The target is Immunity protein 50 from Myroides odoratus, or possibly one domain of it. Its binding site runs across several strands, including the stretch from serine to cysteine near the end of the chain, and takes in neighbouring loops and helices. The starting design is an 88-residue minibinder that meets this surface with its own strands and loops.

Target sequence: MMNILDIVDNSTFLNKIYPDGLVHFSLGNFVLTQDRITMVLHEETEPAIRVEKWSEWGKDYNIVAIELLGTVIHKATINNWQNNKESVSFEQDIFVQDDQLNIQFKGVDWHIEFALSTLVFQRCSTYLKS

Starting binder: MSEDDRPKLIGKIVREFKKRGLTVLVYLLEEKDENGKKYYVLHVVFVLTEPDDPDDNDLEIKEVPLPYSAESLRKVDEIVDELIKNVR

All structures and outcomes here are computed, so experiments might tell a different story. Every change is made in the binder, and each mutant is built from the running best and compared with it.

## Positions 9 and 25

Q: What does p.Leu9Lys/p.Leu25Tyr do to the first two strands?

A: It is expected to enhance affinity. Leu9 only grazed target Asp99, whereas Lys9 rests against it and hydrogen-bonds to the target's Ser117 backbone. Tyr25 trades leucine's contact with target Val120 for packing on target Asp9 and Asn10, plus a hydrogen bond to the Asn10 backbone. These polar partners probably suit side chains that can both pack and hydrogen-bond. The pair carries forward.

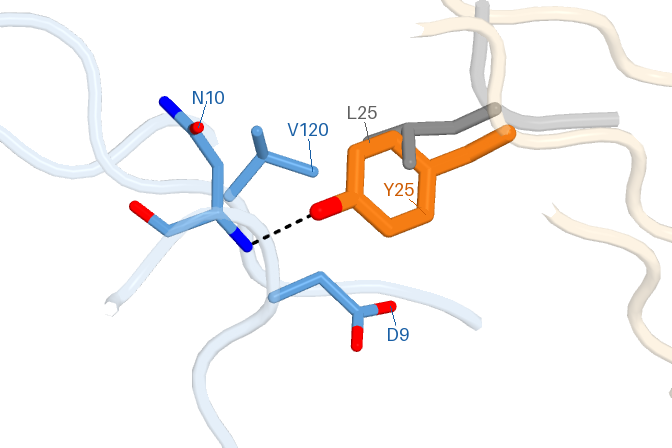
The p.Leu25Tyr change beside target Asp9, Asn10 and Val120, with the old side chain gray, the new one orange and target residues blue. Here and below, any dashes link polar atoms that lie close in one sampled model; the discussion ignores those that don't recur across predictions.

## Positions 7 and 55

Q: How does p.Pro7Asn/p.Asp55Val fare in the loops?

A: The prediction puts it behind. Asn7 gives up proline's packing on target His74. Val55 keeps the backbone pairing with target Cys124, but a hydrocarbon side chain cannot reproduce aspartate's salt bridge to target Lys53 or hydrogen bond to target Trp54. Either change could be responsible.

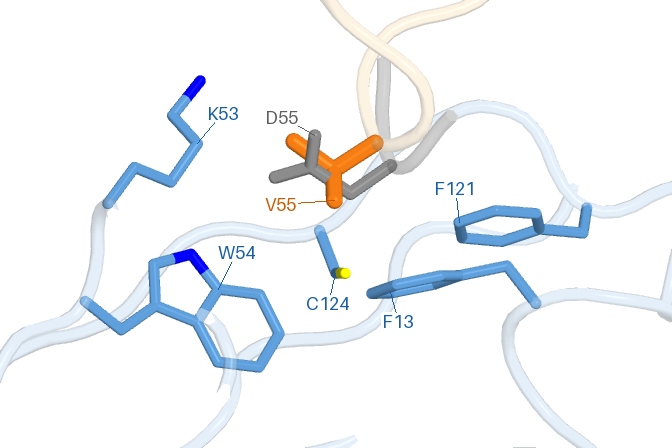
The p.Asp55Val change with target Phe13, Lys53, Trp54 and Cys124.

## Positions 6, 7 and 57

Q: What happens with p.Arg6Leu/p.Pro7Asn/p.Asn57Tyr?

A: A large loss is predicted, and the binder cannot be placed reliably. Arg6 had no lasting contact, but Pro7 touched target His74, and Asn57 tied the fourth strand to target Gln122 and Arg123. A bulky tyrosine may disturb that pairing.

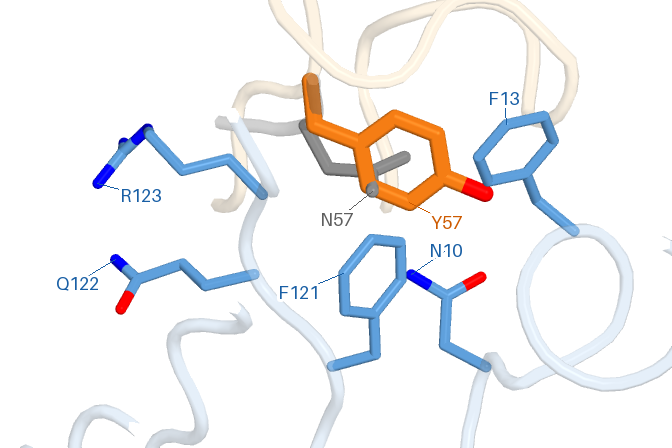
The p.Asn57Tyr change near target Asn10, Gln122 and Arg123.

## Positions 25 and 54

Q: What about p.Tyr25Asn/p.Pro54Phe?

A: This mutant comes out far behind in the prediction, with no dependable binding arrangement. The changes remove the tyrosine ring lying on target Asp9 and Asn10, and the proline lying on target Phe13. Proline also restrains a loop's shape, which phenylalanine may fail to do.

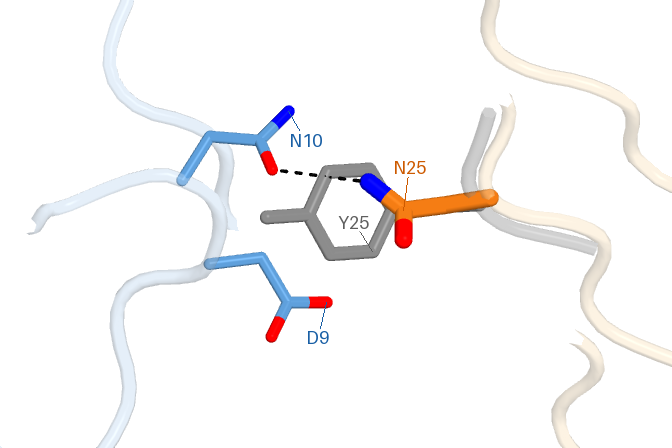
The p.Tyr25Asn change next to target Asp9 and Asn10.

## Positions 7, 58 and 59

Q: How does the binder respond to p.Pro7Gln/p.Asp58Pro/p.Leu59Met?

A: It is predicted to bind much more weakly, and its position is uncertain. Pro7's contact with target His74 and Leu59's packing on target Leu69, Val120 and Gln122 are both at stake. Asp58 only brushed target Arg123, but proline lacks a backbone NH and could distort the fourth strand.

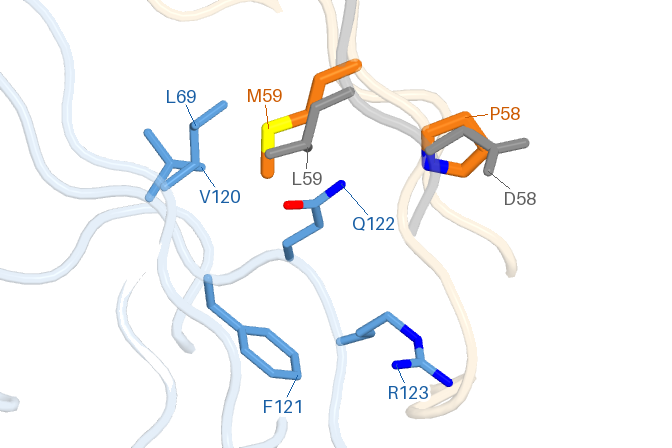
The p.Leu59Met and p.Asp58Pro changes with target Leu69, Val120, Gln122 and Arg123.

## Positions 59 and 61

Q: What comes of p.Leu59Phe/p.Ile61Leu on the fourth strand?

A: It is expected to reduce affinity sharply, and no trustworthy complex emerges. Leu59 sat among target Leu69, Val120 and Gln122, and Ile61 against target Arg36. Both replacements are hydrophobic too, so shape is the likelier problem, perhaps the bulk of the ring.

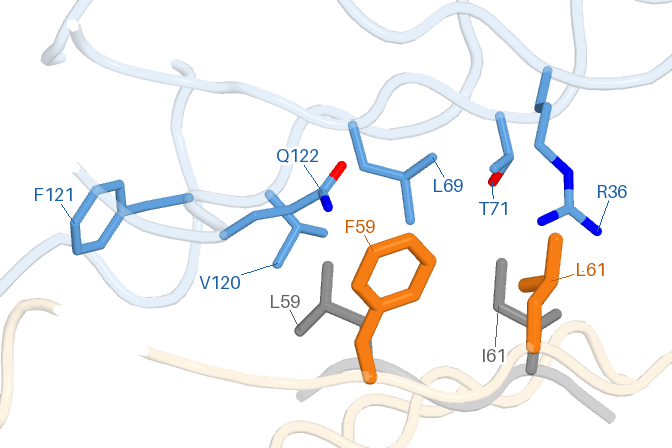
The p.Leu59Phe and p.Ile61Leu changes facing target Arg36, Leu69, Val120 and Gln122.

## Positions 25 and 29

Q: Where does p.Tyr25Asn/p.Leu29Tyr leave the second strand?

A: The result is a predicted loss. Tyr29 improves on leucine's glancing contacts, packing on target Val72 and Ser117 and hydrogen-bonding to target Thr118. However, the short Asn25 scarcely reaches target Asp9 and Asn10, and binder His43 loses its hydrogen bond to target Thr71. The new contacts apparently do not compensate.

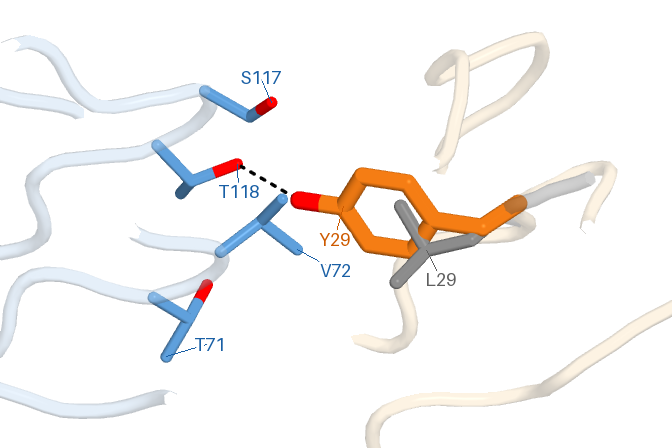
The p.Leu29Tyr change by target Val72, Ser117 and Thr118, with the old binder overlaid on the new pose.

## Positions 23, 29, 31 and 78

Q: What is the effect of p.Thr23Lys/p.Leu29Ile/p.Glu31Tyr/p.Glu78Asp?

A: The mutant is predicted to bind more tightly. Lys23 reaches target Asn10 with a hydrogen bond that the shorter threonine did not make. Ile29 settles against target Val72, which leucine only skimmed, and Tyr31 now grazes it. Position 78, in the helix, stays out of contact. The first two changes offer plausible explanations, though neither is tested alone. All four are kept.

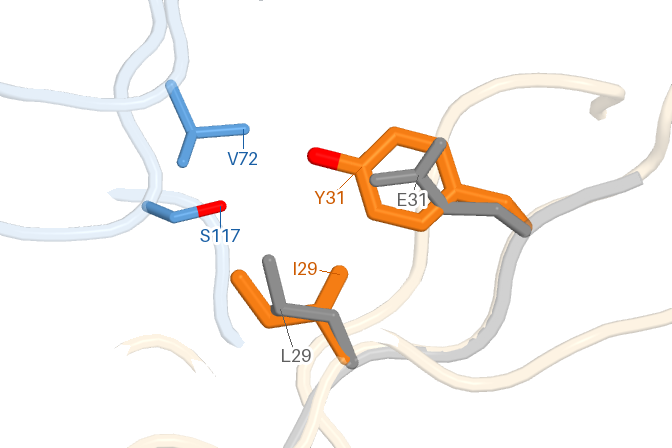
The p.Leu29Ile and p.Glu31Tyr changes near target Val72 and Ser117.

## Positions 12, 47 and 55

Q: How does p.Lys12Asn/p.Val47Ile/p.Asp55Phe compare?

A: It falls far behind in the prediction. Ile47 packs more fully on target Asn10 and Val120, and Phe55 still lies against target Phe13 and Trp54. Yet the salt bridges from Lys12 to target Asp9 and from Asp55 to target Lys53 vanish, as does the hydrogen bond to Trp54. Packing seems a poor substitute for these polar links.

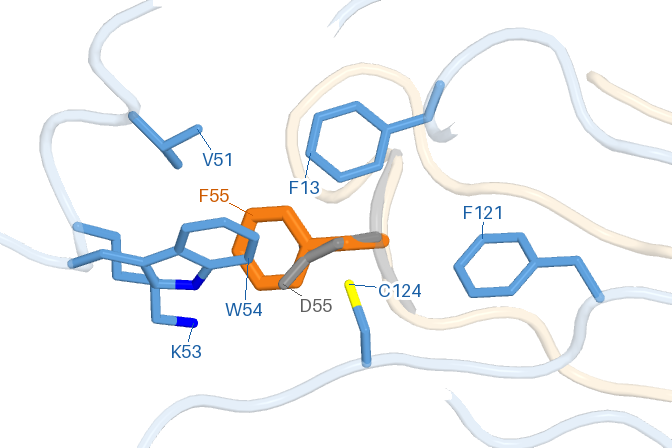
The p.Asp55Phe change among target Phe13, Lys53, Trp54 and Cys124.

## Positions 25 and 45

Q: What follows from p.Tyr25His/p.Val45Leu?

A: Weaker binding is predicted. Leu45, on the third strand, makes fuller contact with target Val120 than valine did. His25 hydrogen-bonds to target Asp9 but gives up target Asn10, perhaps for lack of reach. Binder Tyr27 and His43 also lose their hydrogen bonds to target Asp9 and Thr71, respectively, although Lys9 gains a salt bridge to target Asp99.

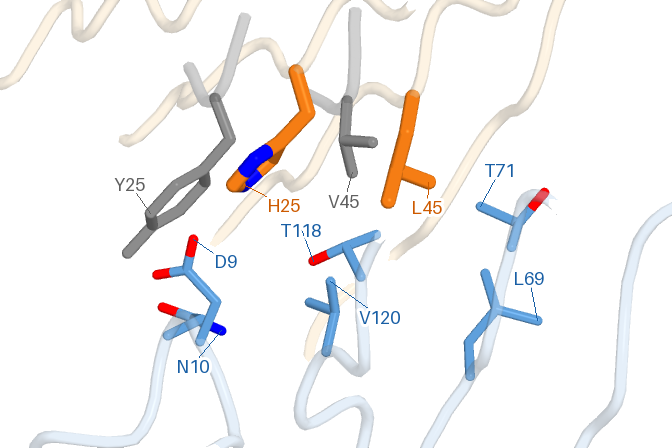
The p.Tyr25His and p.Val45Leu changes with target Asp9, Asn10 and Val120.

## Positions 44, 48 and 62

Q: What does p.Val44Thr/p.Leu48Phe/p.Lys62Val do?

A: It brings a predicted gain and becomes the running best. None of these strand positions holds a lasting target contact, before or after. Nearby, binder Asp56 gains packing on target Arg123, while Asp55 loses packing on target Cys124. The contacts do not explain the gain.

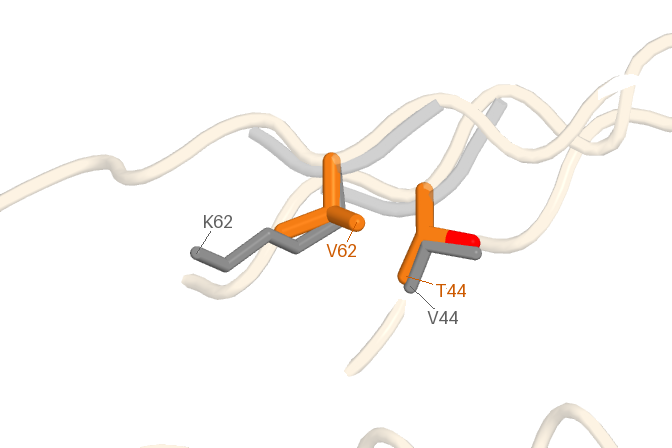
The p.Val44Thr and p.Lys62Val changes, with no target residue close enough to draw.

## Positions 9, 12, 23 and 55

Q: How does p.Lys9Glu/p.Lys12Trp/p.Lys23Leu/p.Asp55Asn turn out?

A: Predicted affinity drops steeply, and the binder's placement is unresolved. The lysines had engaged target Asp99 and Ser117, Asp9, and Asn10, respectively, while Asp55 paired with target Lys53. Altering so many charges together probably spoils the electrostatic match.

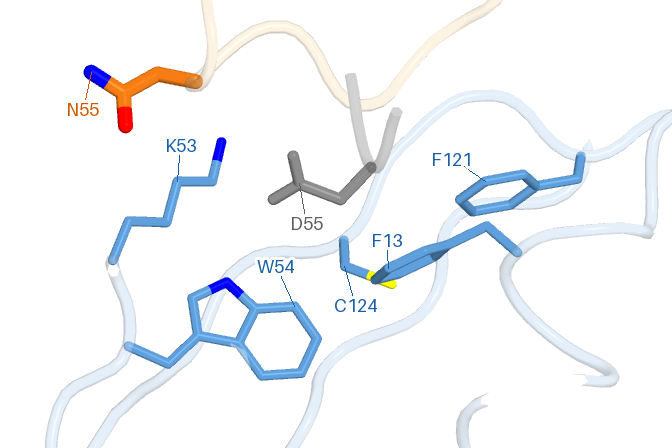
The p.Asp55Asn change by target Phe13, Lys53, Trp54 and Cys124, with the mutant overlaid on the earlier design's pose.

## Positions 21 and 80

Q: What is the outcome of p.Gly21Asn/p.Val80Ile?

A: This pair comes out ahead in the prediction and carries forward. Neither position, in the second strand or the helix, steadily touches the target, and packing elsewhere shifts only a little. An effect on the binder's own fold is possible, but the contacts offer no clear reason.

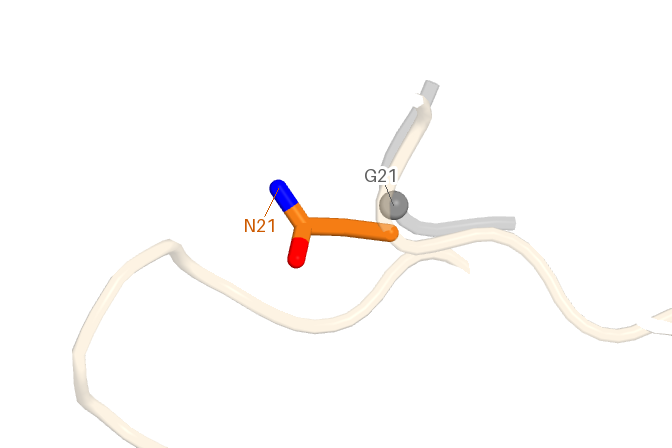
The p.Gly21Asn change, with no target residue near enough to show.

## Positions 55 and 61

Q: What happens under p.Asp55Thr/p.Ile61Val?

A: Predicted affinity is essentially unchanged, so the running best stays. Thr55 keeps the surrounding packing and the backbone pairing with target Cys124. It loses the hydrogen bond to target Trp54, but its hydroxyl replaces the salt bridge to target Lys53 with a hydrogen bond. Val61 still rests on target Arg36. A negative charge at 55 thus appears dispensable here.

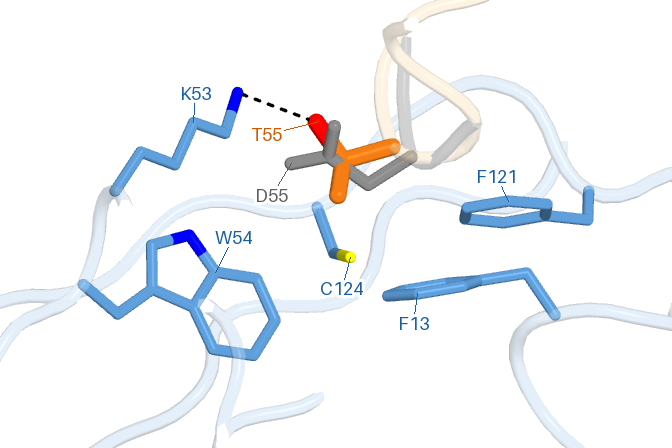
The p.Asp55Thr change beside target Phe13, Lys53, Trp54 and Cys124.

## Positions 9 and 27

Q: How does p.Lys9Glu/p.Tyr27Phe perform?

A: A large predicted loss results. Glu9 hydrogen-bonds to target Ser117 but leaves target Asp99, plausibly through charge repulsion. Phe27 still packs on target Thr118, yet without a hydroxyl it cannot hydrogen-bond to target Asp9. Binder His43 also loses its bond to target Thr71.

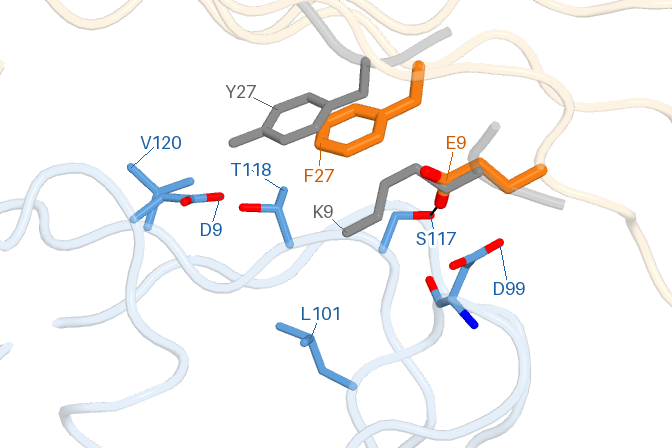
The p.Tyr27Phe and p.Lys9Glu changes with target Asp9, Asp99, Ser117 and Thr118.

## Positions 43 and 57

Q: What does p.His43Thr/p.Asn57Asp mean for the third and fourth strands?

A: It is expected to reduce affinity greatly. The smaller Thr43 loses histidine's hydrogen bond to target Thr71 and hardly meets target Val72. Asp57 retains backbone pairing with target Gln122 and finds target Asn10, but sheds the other links to Gln122 and Arg123. Unlike asparagine's amide, its carboxylate cannot donate a hydrogen bond to a backbone carbonyl, which may matter here.

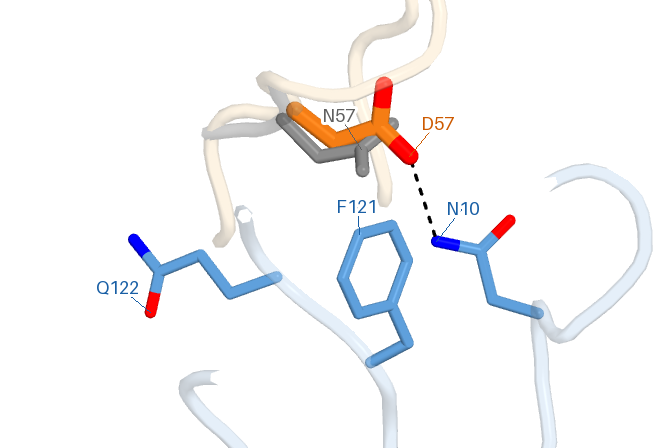
The p.Asn57Asp change near target Asn10, Phe121 and Gln122.

## Positions 7, 9, 12 and 58

Q: What is predicted for p.Pro7Lys/p.Lys9Ile/p.Lys12Leu/p.Asp58Trp?

A: The mutant comes out far behind in the prediction. Lys7 exchanges packing on target His74 for a hydrogen bond to the target's Ile73 backbone. Ile9 loses lysine's hold on target Asp99 and Ser117, Leu12 cannot form the salt bridge to target Asp9, and Trp58 finds no lasting partner. Hydrophobic side chains again look ill suited to these acidic neighbours.

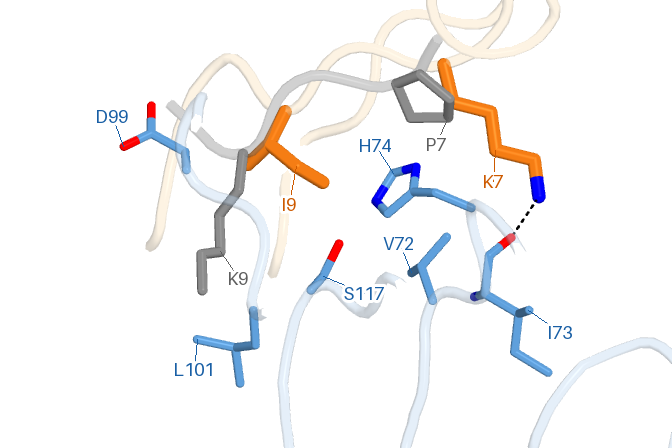
The p.Lys9Ile and p.Pro7Lys changes with target Ile73, His74, Asp99 and Ser117.

## What the target wants

The overall best is the p.Gly21Asn/p.Val80Ile mutant, which also carries the retained changes at positions 9, 23, 25, 29, 31, 44, 48, 62 and 78. It is predicted to bind much more tightly than the start, with a confidently modelled interface.

Final binder: MSEDDRPKKIGKIVREFKKRNLKVYVYLIEYKDENGKKYYVLHTVFVFTEPDDPDDNDLEIVEVPLPYSAESLRKVDDIIDELIKNVR

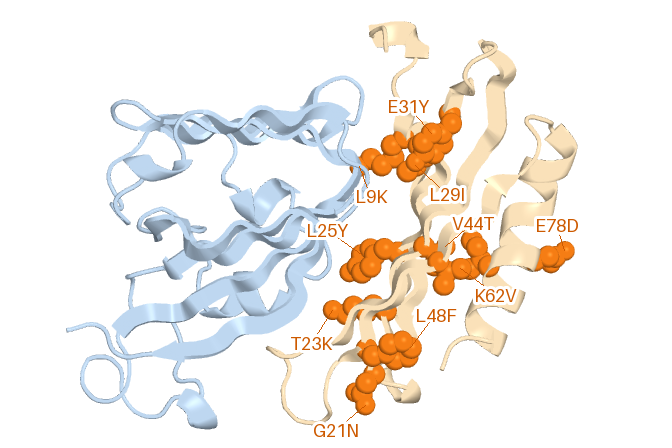
The final complex, with the target pale blue, the binder pale orange and side chains that differ from the start as orange spheres.

Because changes come in groups, preferences at single positions are inferences. On the first two strands, the predictions favor long hydrogen-bond donors: Lys9 by target Asp99 and Ser117, and Lys12, Lys23, Tyr25 and Tyr27 around target Asp9 and Asn10. They also favor keeping binder Pro7 on target His74, and binder His43 against target Thr71 and Val72.

At the other side of the site, they favor Pro54 on target Phe13 and a small polar residue at 55, aspartate or threonine, that engages target Lys53. Binder Asp56 pairs with target Arg123, and Asn57 secures the strand to target Gln122. Leucine suits binder position 59, facing target Leu69 and Val120, and isoleucine or valine suits 61, against target Arg36.

The predictions argue against an acid at binder position 9, smaller side chains at 25 or 43, aromatic bulk or proline in the stretch from 57 to 59, and giving up polar links for extra hydrophobic packing.